# Mutating a minibinder against a ThiS family protein

The target is a ThiS family protein from Moorella.

Target sequence: MKVHVNFYGFLQAAAGTMKVILDLEAPANLVALWQQLAVRYPQLDGKDPAAILAVSLNGRRLGPEQWDDIYLRDGDQVDIFSIMSGG

Starting binder: MSTAEELIERLAELLRAESDDEDEEEVEYVVELMRRYKRKIDAEWAKILLLSFLSVFESDDPEERKKLRKNFLEQLRDFFERALKAEEEEEQ

The two are predicted to dock like this:
């Protein structure tokens, strides 16, 4: 399945792009998405995403406690925002 | 006015204050999209959007700040256009 990821604010510098389309093997939740992003963008690896990110799925904010339980579908739009400055 | 609406108006003020002649029309368009959507956004989400924009100004490099600001404006336009279109389709 293809998932569209948008990086907002300072995360654009970390990722080197404003957006990416990820090809994920179903089933995949937001934790799986983050793991694939950390592999693709090493500057994101080793960070606790719950501490530094806010995530929206199709316009709805999801708290970190929901990331394991919410499964992605083909064509989903995921918006990733930093809730802490990059310094 | 609700807290969410106050935060969205604060973001609109900042977008206008940071605009230049080249992007003034796009800024006003995005502000209008945000105002059309503001009844659907909660205060926590509005705060996240505002804080994400403010993070642009933590760079010490003026040219990097300008690039991040323009990218953020384009992303807001895309985000709210998609959100409003989806809601219009659901309301029909």
């Amino acid at each position: 399945m293809k998932v569209h990821v948008n990086f907002y604010g300072f995360l654009q510098a970390a990722a080197g792009t404003m957006k990416v389309i990820l090809d994920l093997e179903a089933p995949a939740n937001l934790v799986a998405l983050w793991q694939q992003l950390a592999v693709r963008y090493p500057q994101l690896d080793g960070k606790d995403p719950a501490a530094i990110l806010a995530v929206s799925l199709n316009g709805r904010r999801l708290g970190p406690e929901q990331w394991d339980d919410i499964y992605l579908r083909d064509g989903d739009q995921v918006d990733i925002f930093s809730i802490m400055s990059g310094g | 006015m609700s807290t969410a609406e106050e935060l969205i108006e604060r973001l609109a003020e900042l977008l206008r204050a940071e605009s230049d002649d080249e992007d003034e029309e796009e800024v006003e368009y995005v502000v209008e999209l945000m105002r059309r959507y503001k009844r659907k956004i909660d205060a926590e989400w509005a705060k996240i959007l505002l804080l994400s924009f403010l993070s642009v100004f933590e760079s010490d490099d003026p040219e990097e700040r300008k690039k991040l600001r323009k990218n953020f404006l384009e992303q807001l336009r895309d985000f709210f256009e998609r959100a409003l279109k989806a809601e219009e389709e659901e309301e029909q």

All structures and changes in binding described here are computed predictions, and none has been measured.

Round 1. The pair p.Glu58Asp and p.Phe79Leu appears inconsequential for predicted binding, so the starting design remains the baseline. The shorter Asp58, in a binder loop, loses contact with target Ser85. On binder helix 4, Leu79 rests against target Phe81, whereas Phe79 lies against target Asp79. A sizeable aliphatic group may be an adequate substitute for the ring.

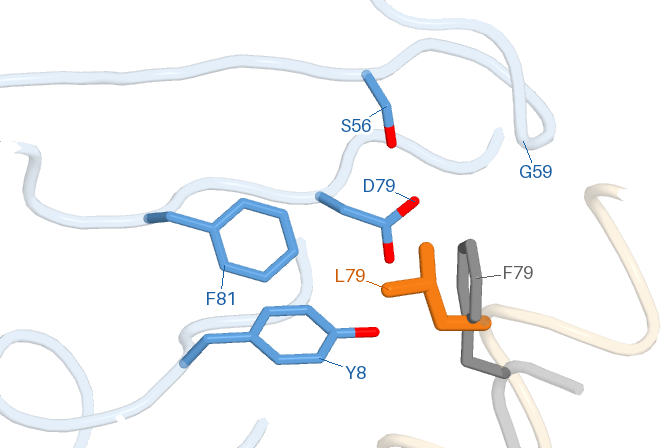
Mutation p.Phe79Leu near target Tyr8, Asp79 and Phe81, with the old side chain gray, the new one orange and target residues blue. Here and below, any dashes link polar atoms that lie close in one sampled model; the text counts only contacts that most of the models share.

Round 2. Should p.Ser52Val, p.Phe79Ile and p.Arg82His be adopted, the target is expected to be held more weakly, so they are set aside. In the baseline, binder Ser52 on helix 3 meets target Phe81, while binder Phe79 and Arg82 on helix 4 both engage target Asp79, the arginine through a salt bridge. Histidine, shorter and mostly neutral, is unlikely to keep that bridge. The variant cannot be placed reliably on the target, however, and any of the three mutations could be responsible.

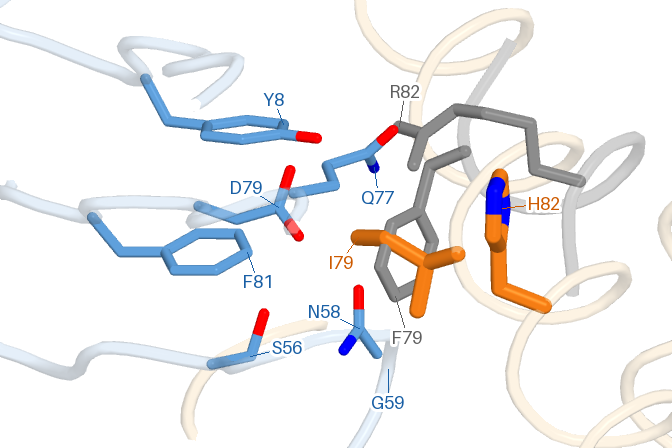
Mutations p.Phe79Ile and p.Arg82His near target Gln77, Asp79 and Phe81.

Round 3. The binder with p.Trp45Ala and p.Gln75Phe underperforms the baseline in predicted binding and is dropped. Trp45, on binder helix 3, covers target Ser56, Arg61 and Phe81. Gln75, on helix 4, hydrogen-bonds to target Gln12 and the backbone of target Phe7. The variant has no dependable binding geometry, plausibly because alanine removes a broad surface and phenylalanine cannot replace the amide's hydrogen bonds.

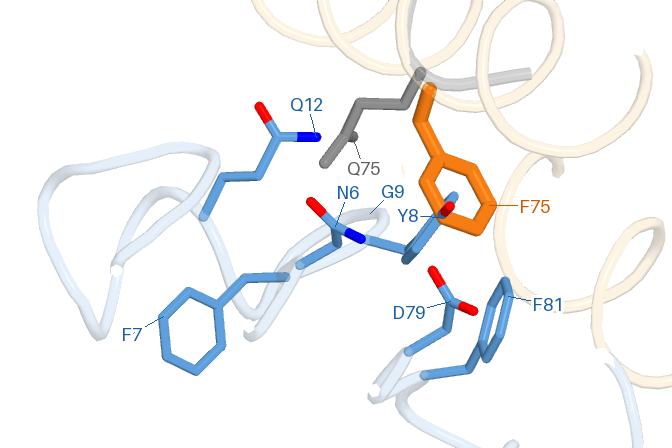
Mutation p.Gln75Phe, overlaid on the baseline pose, near target Phe7, Tyr8 and Gln12.

Round 4. In the variant with p.Ser52Asp, p.Glu58Ala and p.Gln75Ile, the modelled interaction with the target is weakened, and the baseline stands. The new contacts are uncertain. The mutations put a charge where serine meets target Phe81, trim the loop side chain that touches target Ser85, and remove the amide bonded to target Phe7 and Gln12. Their separate costs cannot be read from this round.

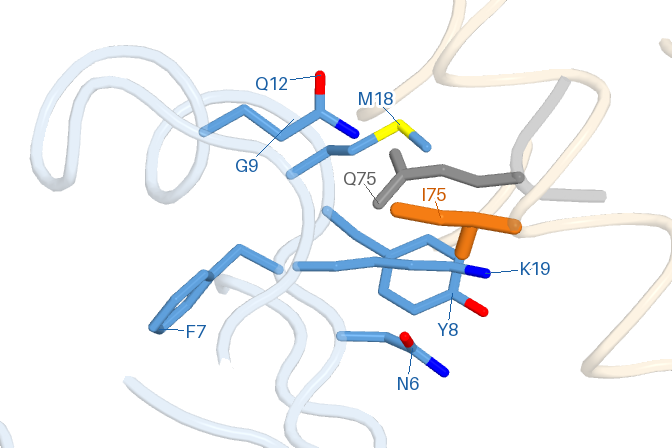
Mutation p.Gln75Ile beside target Phe7, Gln12 and Met18.

Round 5. If p.Glu44Gln, p.Asn71Phe and p.Arg82Lys are engineered into this binder, the target is predicted to find it a looser partner, and none is kept. All three alter polar links: binder Glu44 on helix 3 pairs with target Arg61, Asn71 on helix 4 hydrogen-bonds to target Gln12, and Arg82 pairs with target Asp79. Disturbing these together may explain why no convincing complex emerges, even though lysine retains a positive charge.

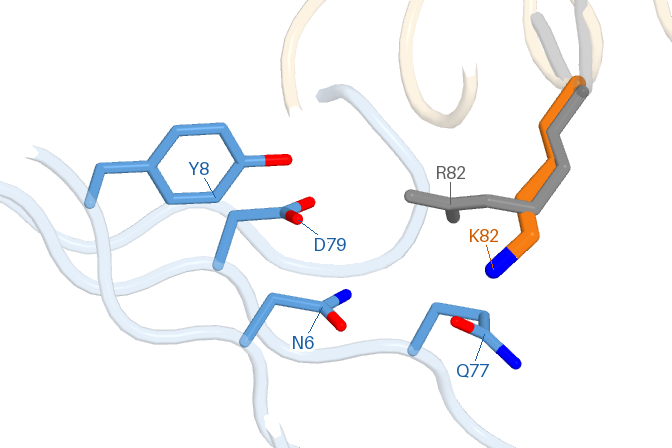
Mutation p.Arg82Lys, overlaid on the baseline pose, near target Gln77 and Asp79.

Round 6. The mutations are p.Glu44Gln, p.Phe72Tyr and p.Arg82Met. Predicted affinity worsens, leaving the baseline in place. Neutral residues replace the binder's salt-bridge partners for target Arg61 and Asp79, and a hydroxyl is added to the helix 4 ring that lies on target Tyr8 and Gly9. Lost charge pairing is a reasonable suspect, but the variant's position is too uncertain to confirm it.

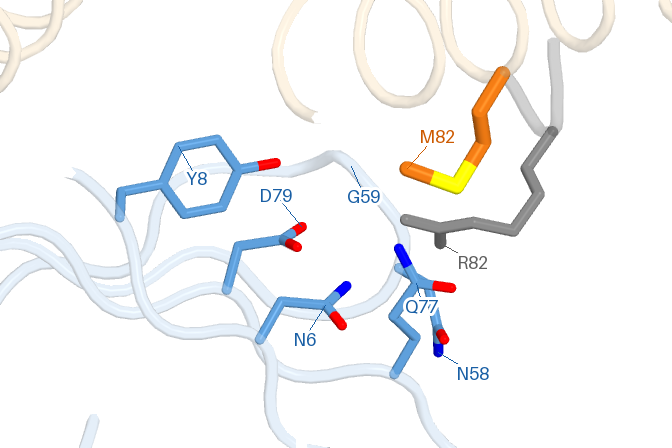
Mutation p.Arg82Met near target Asn58, Gln77 and Asp79.

Round 7. On its own, p.Phe79Ala appears detrimental to predicted binding and is discarded. The binder ring that lies against target Asp79 shrinks to a methyl group, and the complex is no longer well defined. Since leucine is tolerated in round 1, this position probably needs hydrophobic bulk more than aromaticity.

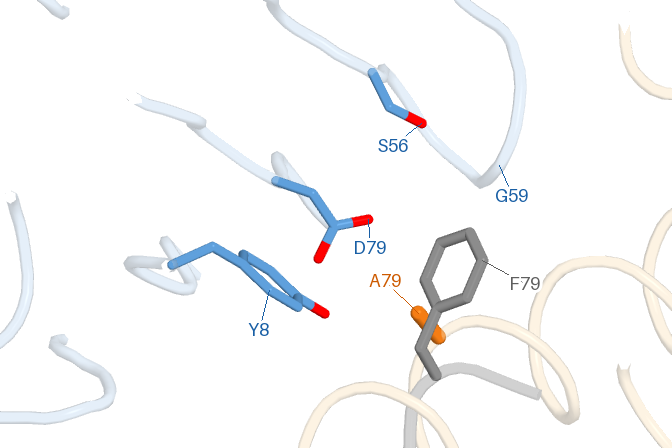
Mutation p.Phe79Ala among target Tyr8, Ser56, Gly59 and Asp79.

Round 8. Should p.Ser52Asp and p.Leu84Val be adopted, a weaker hold on the target is predicted, so the baseline is unchanged. Binder Leu84, on helix 4, has no lasting contact with the target, whereas Ser52 sits against target Phe81. No trustworthy arrangement is found for the variant. A carboxylate would be costly to bury beside that ring, although valine could also unsettle the helix.

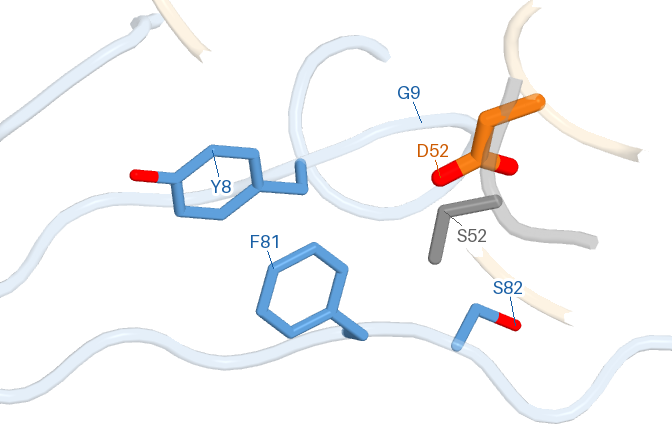
Mutation p.Ser52Asp near target Tyr8, Gly9, Phe81 and Ser82.

Round 9. The binder with p.Gln75Val alone falls short of the baseline in predicted binding and is not retained. Its placement is unresolved. Valine has no amide to bond with target Phe7 and Gln12, and less reach toward target Tyr8 and Met18. A need for glutamine's length and polarity would also fit the results with phenylalanine and isoleucine.

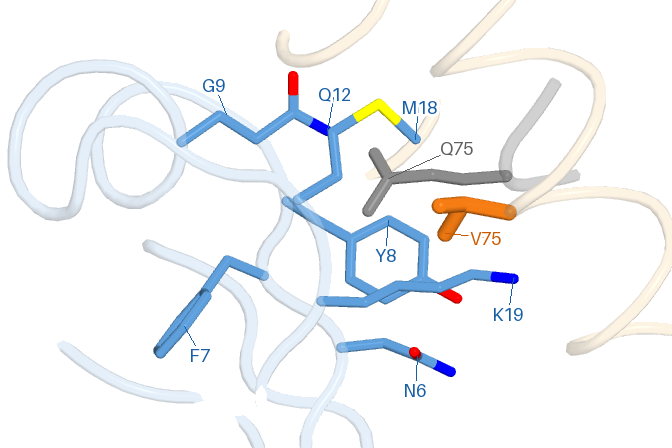
Mutation p.Gln75Val near target Phe7, Tyr8, Gln12 and Met18.

Round 10. In the p.Glu58Asn variant, the predicted interaction is strengthened, and this design becomes the baseline. The loop residue gives up its contact with target Ser85 and makes no stable replacement, while binder Trp45 gains contact with target Ala54. The local contacts do not explain the gain. Removing the negative charge, which aspartate preserves in round 1, may contribute.

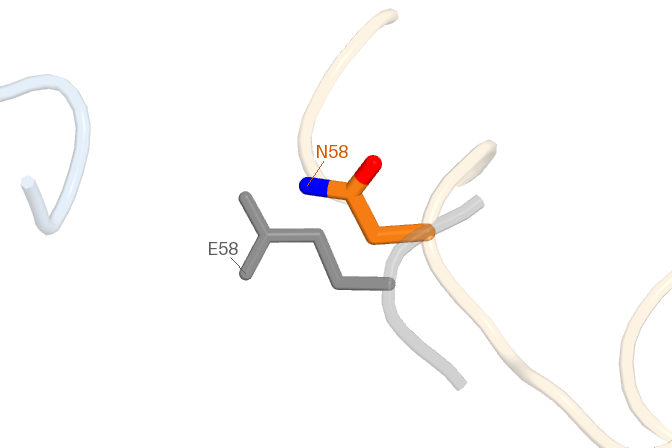
Mutation p.Glu58Asn, with the old binder overlaid on the new pose and no target residue close enough to draw.

Round 11. If p.Ser52Asp alone is engineered into the new baseline, the target is expected to find it a looser partner, so serine stays. Binder Ser52 only grazes target Tyr8, Gly9 and Phe81, while aspartate presses on that glycine. Binder Ile48 loses target Ala54, and binder Trp45 picks up target Val55. The larger, charged group seems to shift helix 3, consistent with the losses in rounds 4 and 8.

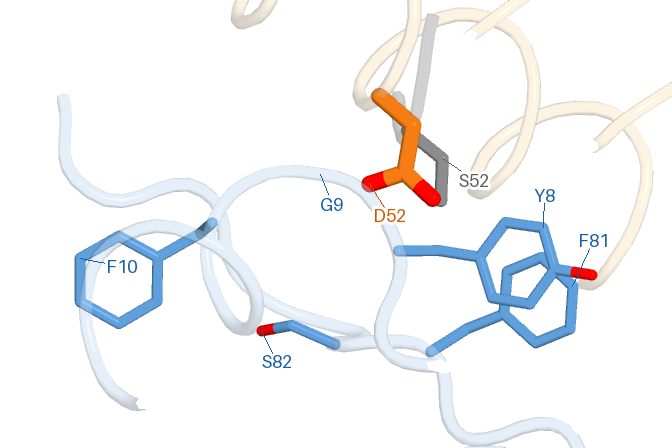
Mutation p.Ser52Asp beside target Tyr8, Gly9, Phe10 and Phe81.

Round 12. The pair p.Trp45Ile and p.Ile48Thr appears beneficial to predicted binding, and both are carried forward. Binder Ile45 keeps target Ala54 and Phe81 but releases Ser56 and Arg61. Binder Thr48 keeps target Phe81, trades Ala54 and Ile83 for Tyr8, and hydrogen-bonds to the backbone of target Ser82. Elsewhere on the binder, Glu44 reaches target Ile83, Leu49 meets target Tyr8, and Ser52 bonds to the backbone of target Gly9. Smaller side chains may let helix 3 settle closer, though neither mutation can be credited alone.

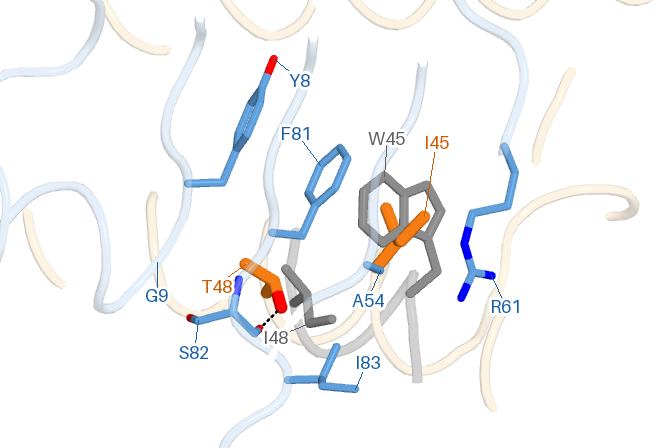
Mutations p.Trp45Ile and p.Ile48Thr near target Tyr8, Ala54, Phe81 and Ser82, with the old binder overlaid on the new pose.

Round 13. The mutations are p.Ile45Leu and p.Glu90Leu. Predicted affinity worsens sharply, and both are rejected. Binder Leu45 stays on target Phe81 but exchanges target Ala54 for Arg61. On helix 4, Leu90 still touches target Arg60 but cannot form the salt bridge that Glu90 makes. The lost ion pair, the altered shape at position 45, or both could account for the drop.

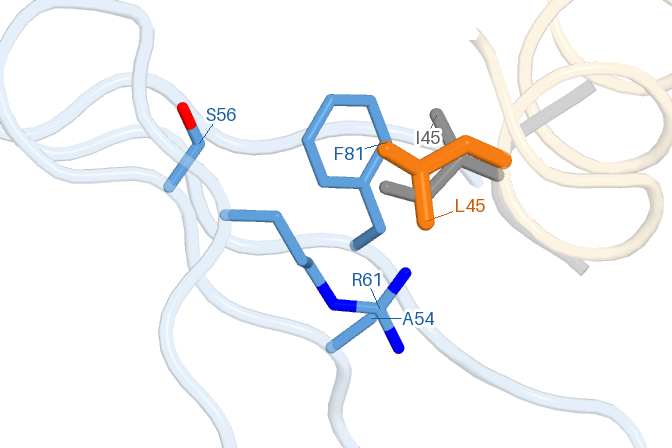
Mutation p.Ile45Leu among target Ala54, Ser56, Arg61 and Phe81.

Round 14. Should p.Tyr37Phe be adopted, the target is predicted to be held about equally tightly, and the baseline keeps tyrosine. From binder helix 2, Tyr37 only brushes target Gly59, and phenylalanine makes no persistent contact. The hydroxyl seems to add little at this edge of the interface.

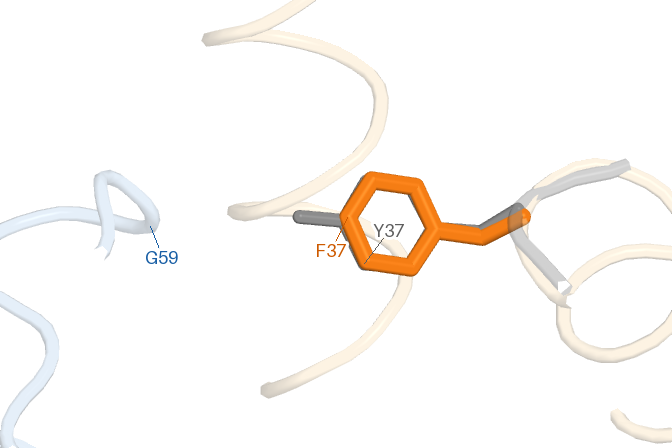
Mutation p.Tyr37Phe near target Gly59.

Round 15. The binder with p.Arg82Met and p.Ala83Gly falls far below the baseline in predicted binding and is dropped. Binder Met82 keeps target Asn58 but loses target Gln77 and the salt bridge to Asp79. Position 83 skims target Gly59 as before. Binder Ala86 loses that glycine, while binder Tyr37 gains a hydrogen bond to its backbone. The missing salt bridge is a likely cause, although the new glycine may also loosen helix 4.

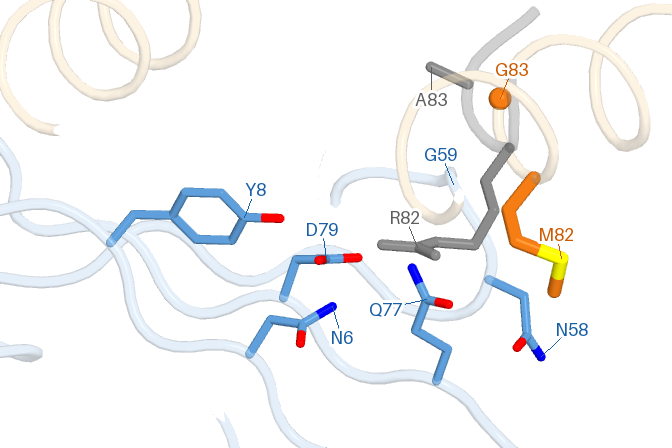
Mutations p.Arg82Met and p.Ala83Gly near target Asn58, Gly59, Gln77 and Asp79.

Round 16. In the variant with p.Arg82Lys, p.Ala83Leu and p.Ala86Ser, the computed interaction is greatly weakened, so the baseline holds. No reliable complex is available to interpret. Lysine may not reproduce arginine's spread across target Asn58, Gln77 and Asp79. Both binder alanines face target Gly59, where leucine could crowd the loop and serine would add polarity.

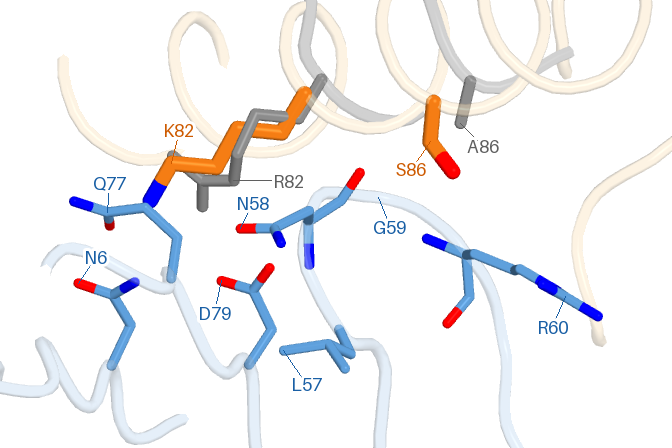
Mutations p.Arg82Lys and p.Ala86Ser, overlaid on the baseline pose, near target Asn58, Gly59 and Asp79.

Round 17. If p.Tyr37Phe, p.Glu44Pro and p.Arg82Ile are introduced, the target is predicted to find the binder a far looser partner, and the set is discarded. The binding geometry is uncertain, but p.Tyr37Phe alone is about neutral, which points to the other two. Proline replaces a residue touching target Ile83 and may distort helix 3, while isoleucine cannot pair with target Asp79.

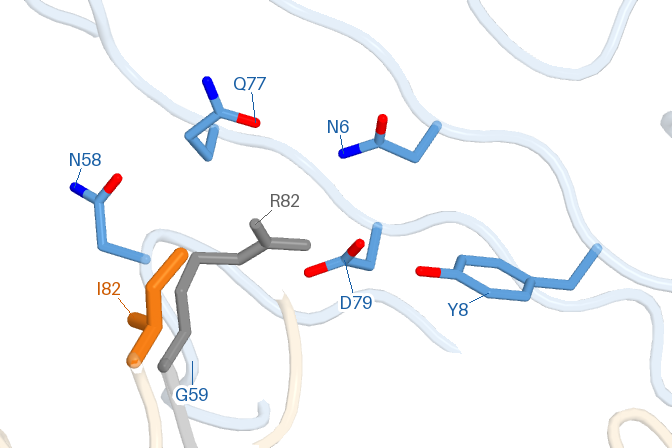
Mutation p.Arg82Ile, overlaid on the baseline pose, near target Asn58, Gln77 and Asp79.

Round 18. The mutations are p.Leu68Lys and p.Asn71Leu. Predicted affinity is roughly maintained, and neither is carried forward. Both sit on binder helix 4 near target Met18. Lys68 loses leucine's faint contact with that methionine, while Leu71 lies against it just as asparagine does. This margin seems tolerant, unless opposing effects cancel.

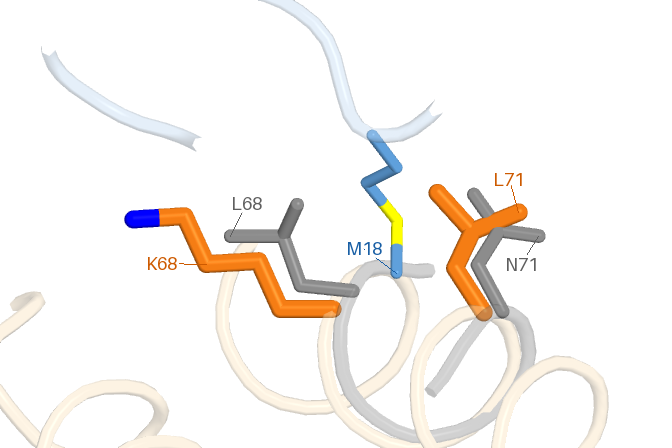
Mutations p.Asn71Leu and p.Leu68Lys beside target Met18.

Round 19. The combination of p.Arg39Glu, p.Phe72Tyr and p.Ala86Val appears beneficial to predicted binding and becomes the baseline. Binder Val86 keeps target Gly59 and extends to target Arg60. Tyr72 rests on target Met18, as Phe72 does by this stage, and position 39 on helix 2 has no regular target contact in either form. Binder Leu68 settles onto target Met18, while binder Gln75 gains target Asn6 and loses its hydrogen bond to target Gln12. Valine's added surface is a plausible contributor, but no variant isolates it.

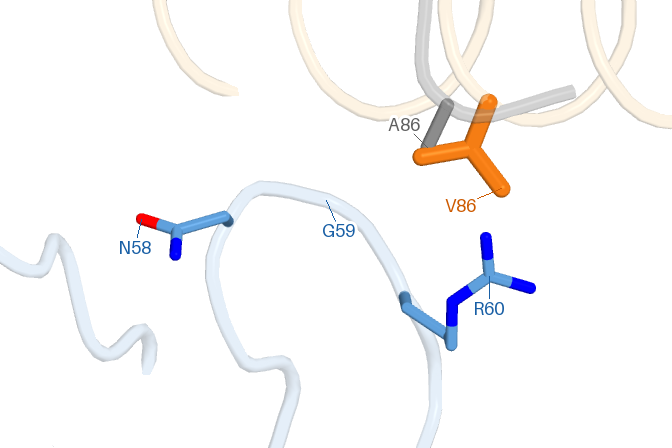
Mutation p.Ala86Val beside target Asn58, Gly59 and Arg60.

The best design carries p.Arg39Glu, p.Trp45Ile, p.Ile48Thr, p.Glu58Asn, p.Phe72Tyr and p.Ala86Val. It is predicted to bind far better than the starting binder, and its interface is modelled with confidence.

Final binder: MSTAEELIERLAELLRAESDDEDEEEVEYVVELMRRYKEKIDAEIAKTLLLSFLSVFNSDDPEERKKLRKNYLEQLRDFFERALKVEEEEEQ

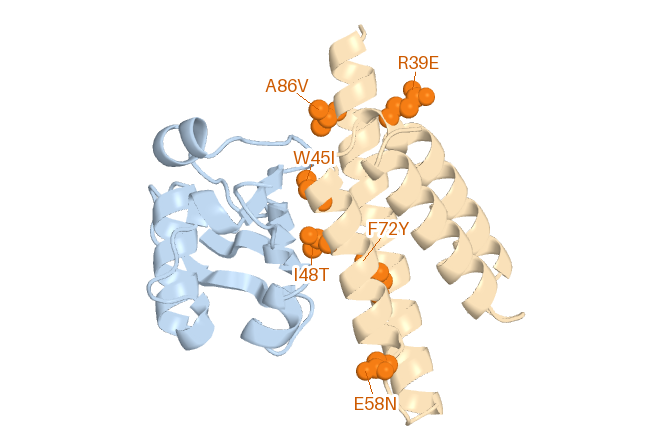
The final complex, with the target pale blue, the binder pale orange and side chains that differ from the start as orange spheres.

The predictions favor a binder that lays helices 3 and 4 over target Tyr8 and Phe81 and hydrogen-bonds to the nearby backbone. Binder Ile45, Leu49 and Phe79 supply the hydrophobic surface, with leucine apparently acceptable at 79. Small hydroxyl residues suit positions 48 and 52, where they bond to the backbone of target Ser82 and Gly9, and glutamine at 75 reaches the backbone of target Phe7.

Around this core, the predictions favor complementary charges: binder Arg82 with target Asp79, binder Glu90 with target Arg60 and, in the final model, binder Asp42 with target Arg61. Every variant lacking Arg82 fares worse, though each also carries other mutations. Valine at 86 fits the target loop at Gly59 and Arg60, asparagine is preferred to glutamate at 58, and the binder positions around target Met18 seem to allow some variety.

The clearest things to avoid, each predicted to weaken binding on its own, are aspartate at 52, valine in place of Gln75 and alanine in place of Phe79. Combinations that remove the salt bridge at 82 or 90 are also disfavored, and they include the largest predicted losses.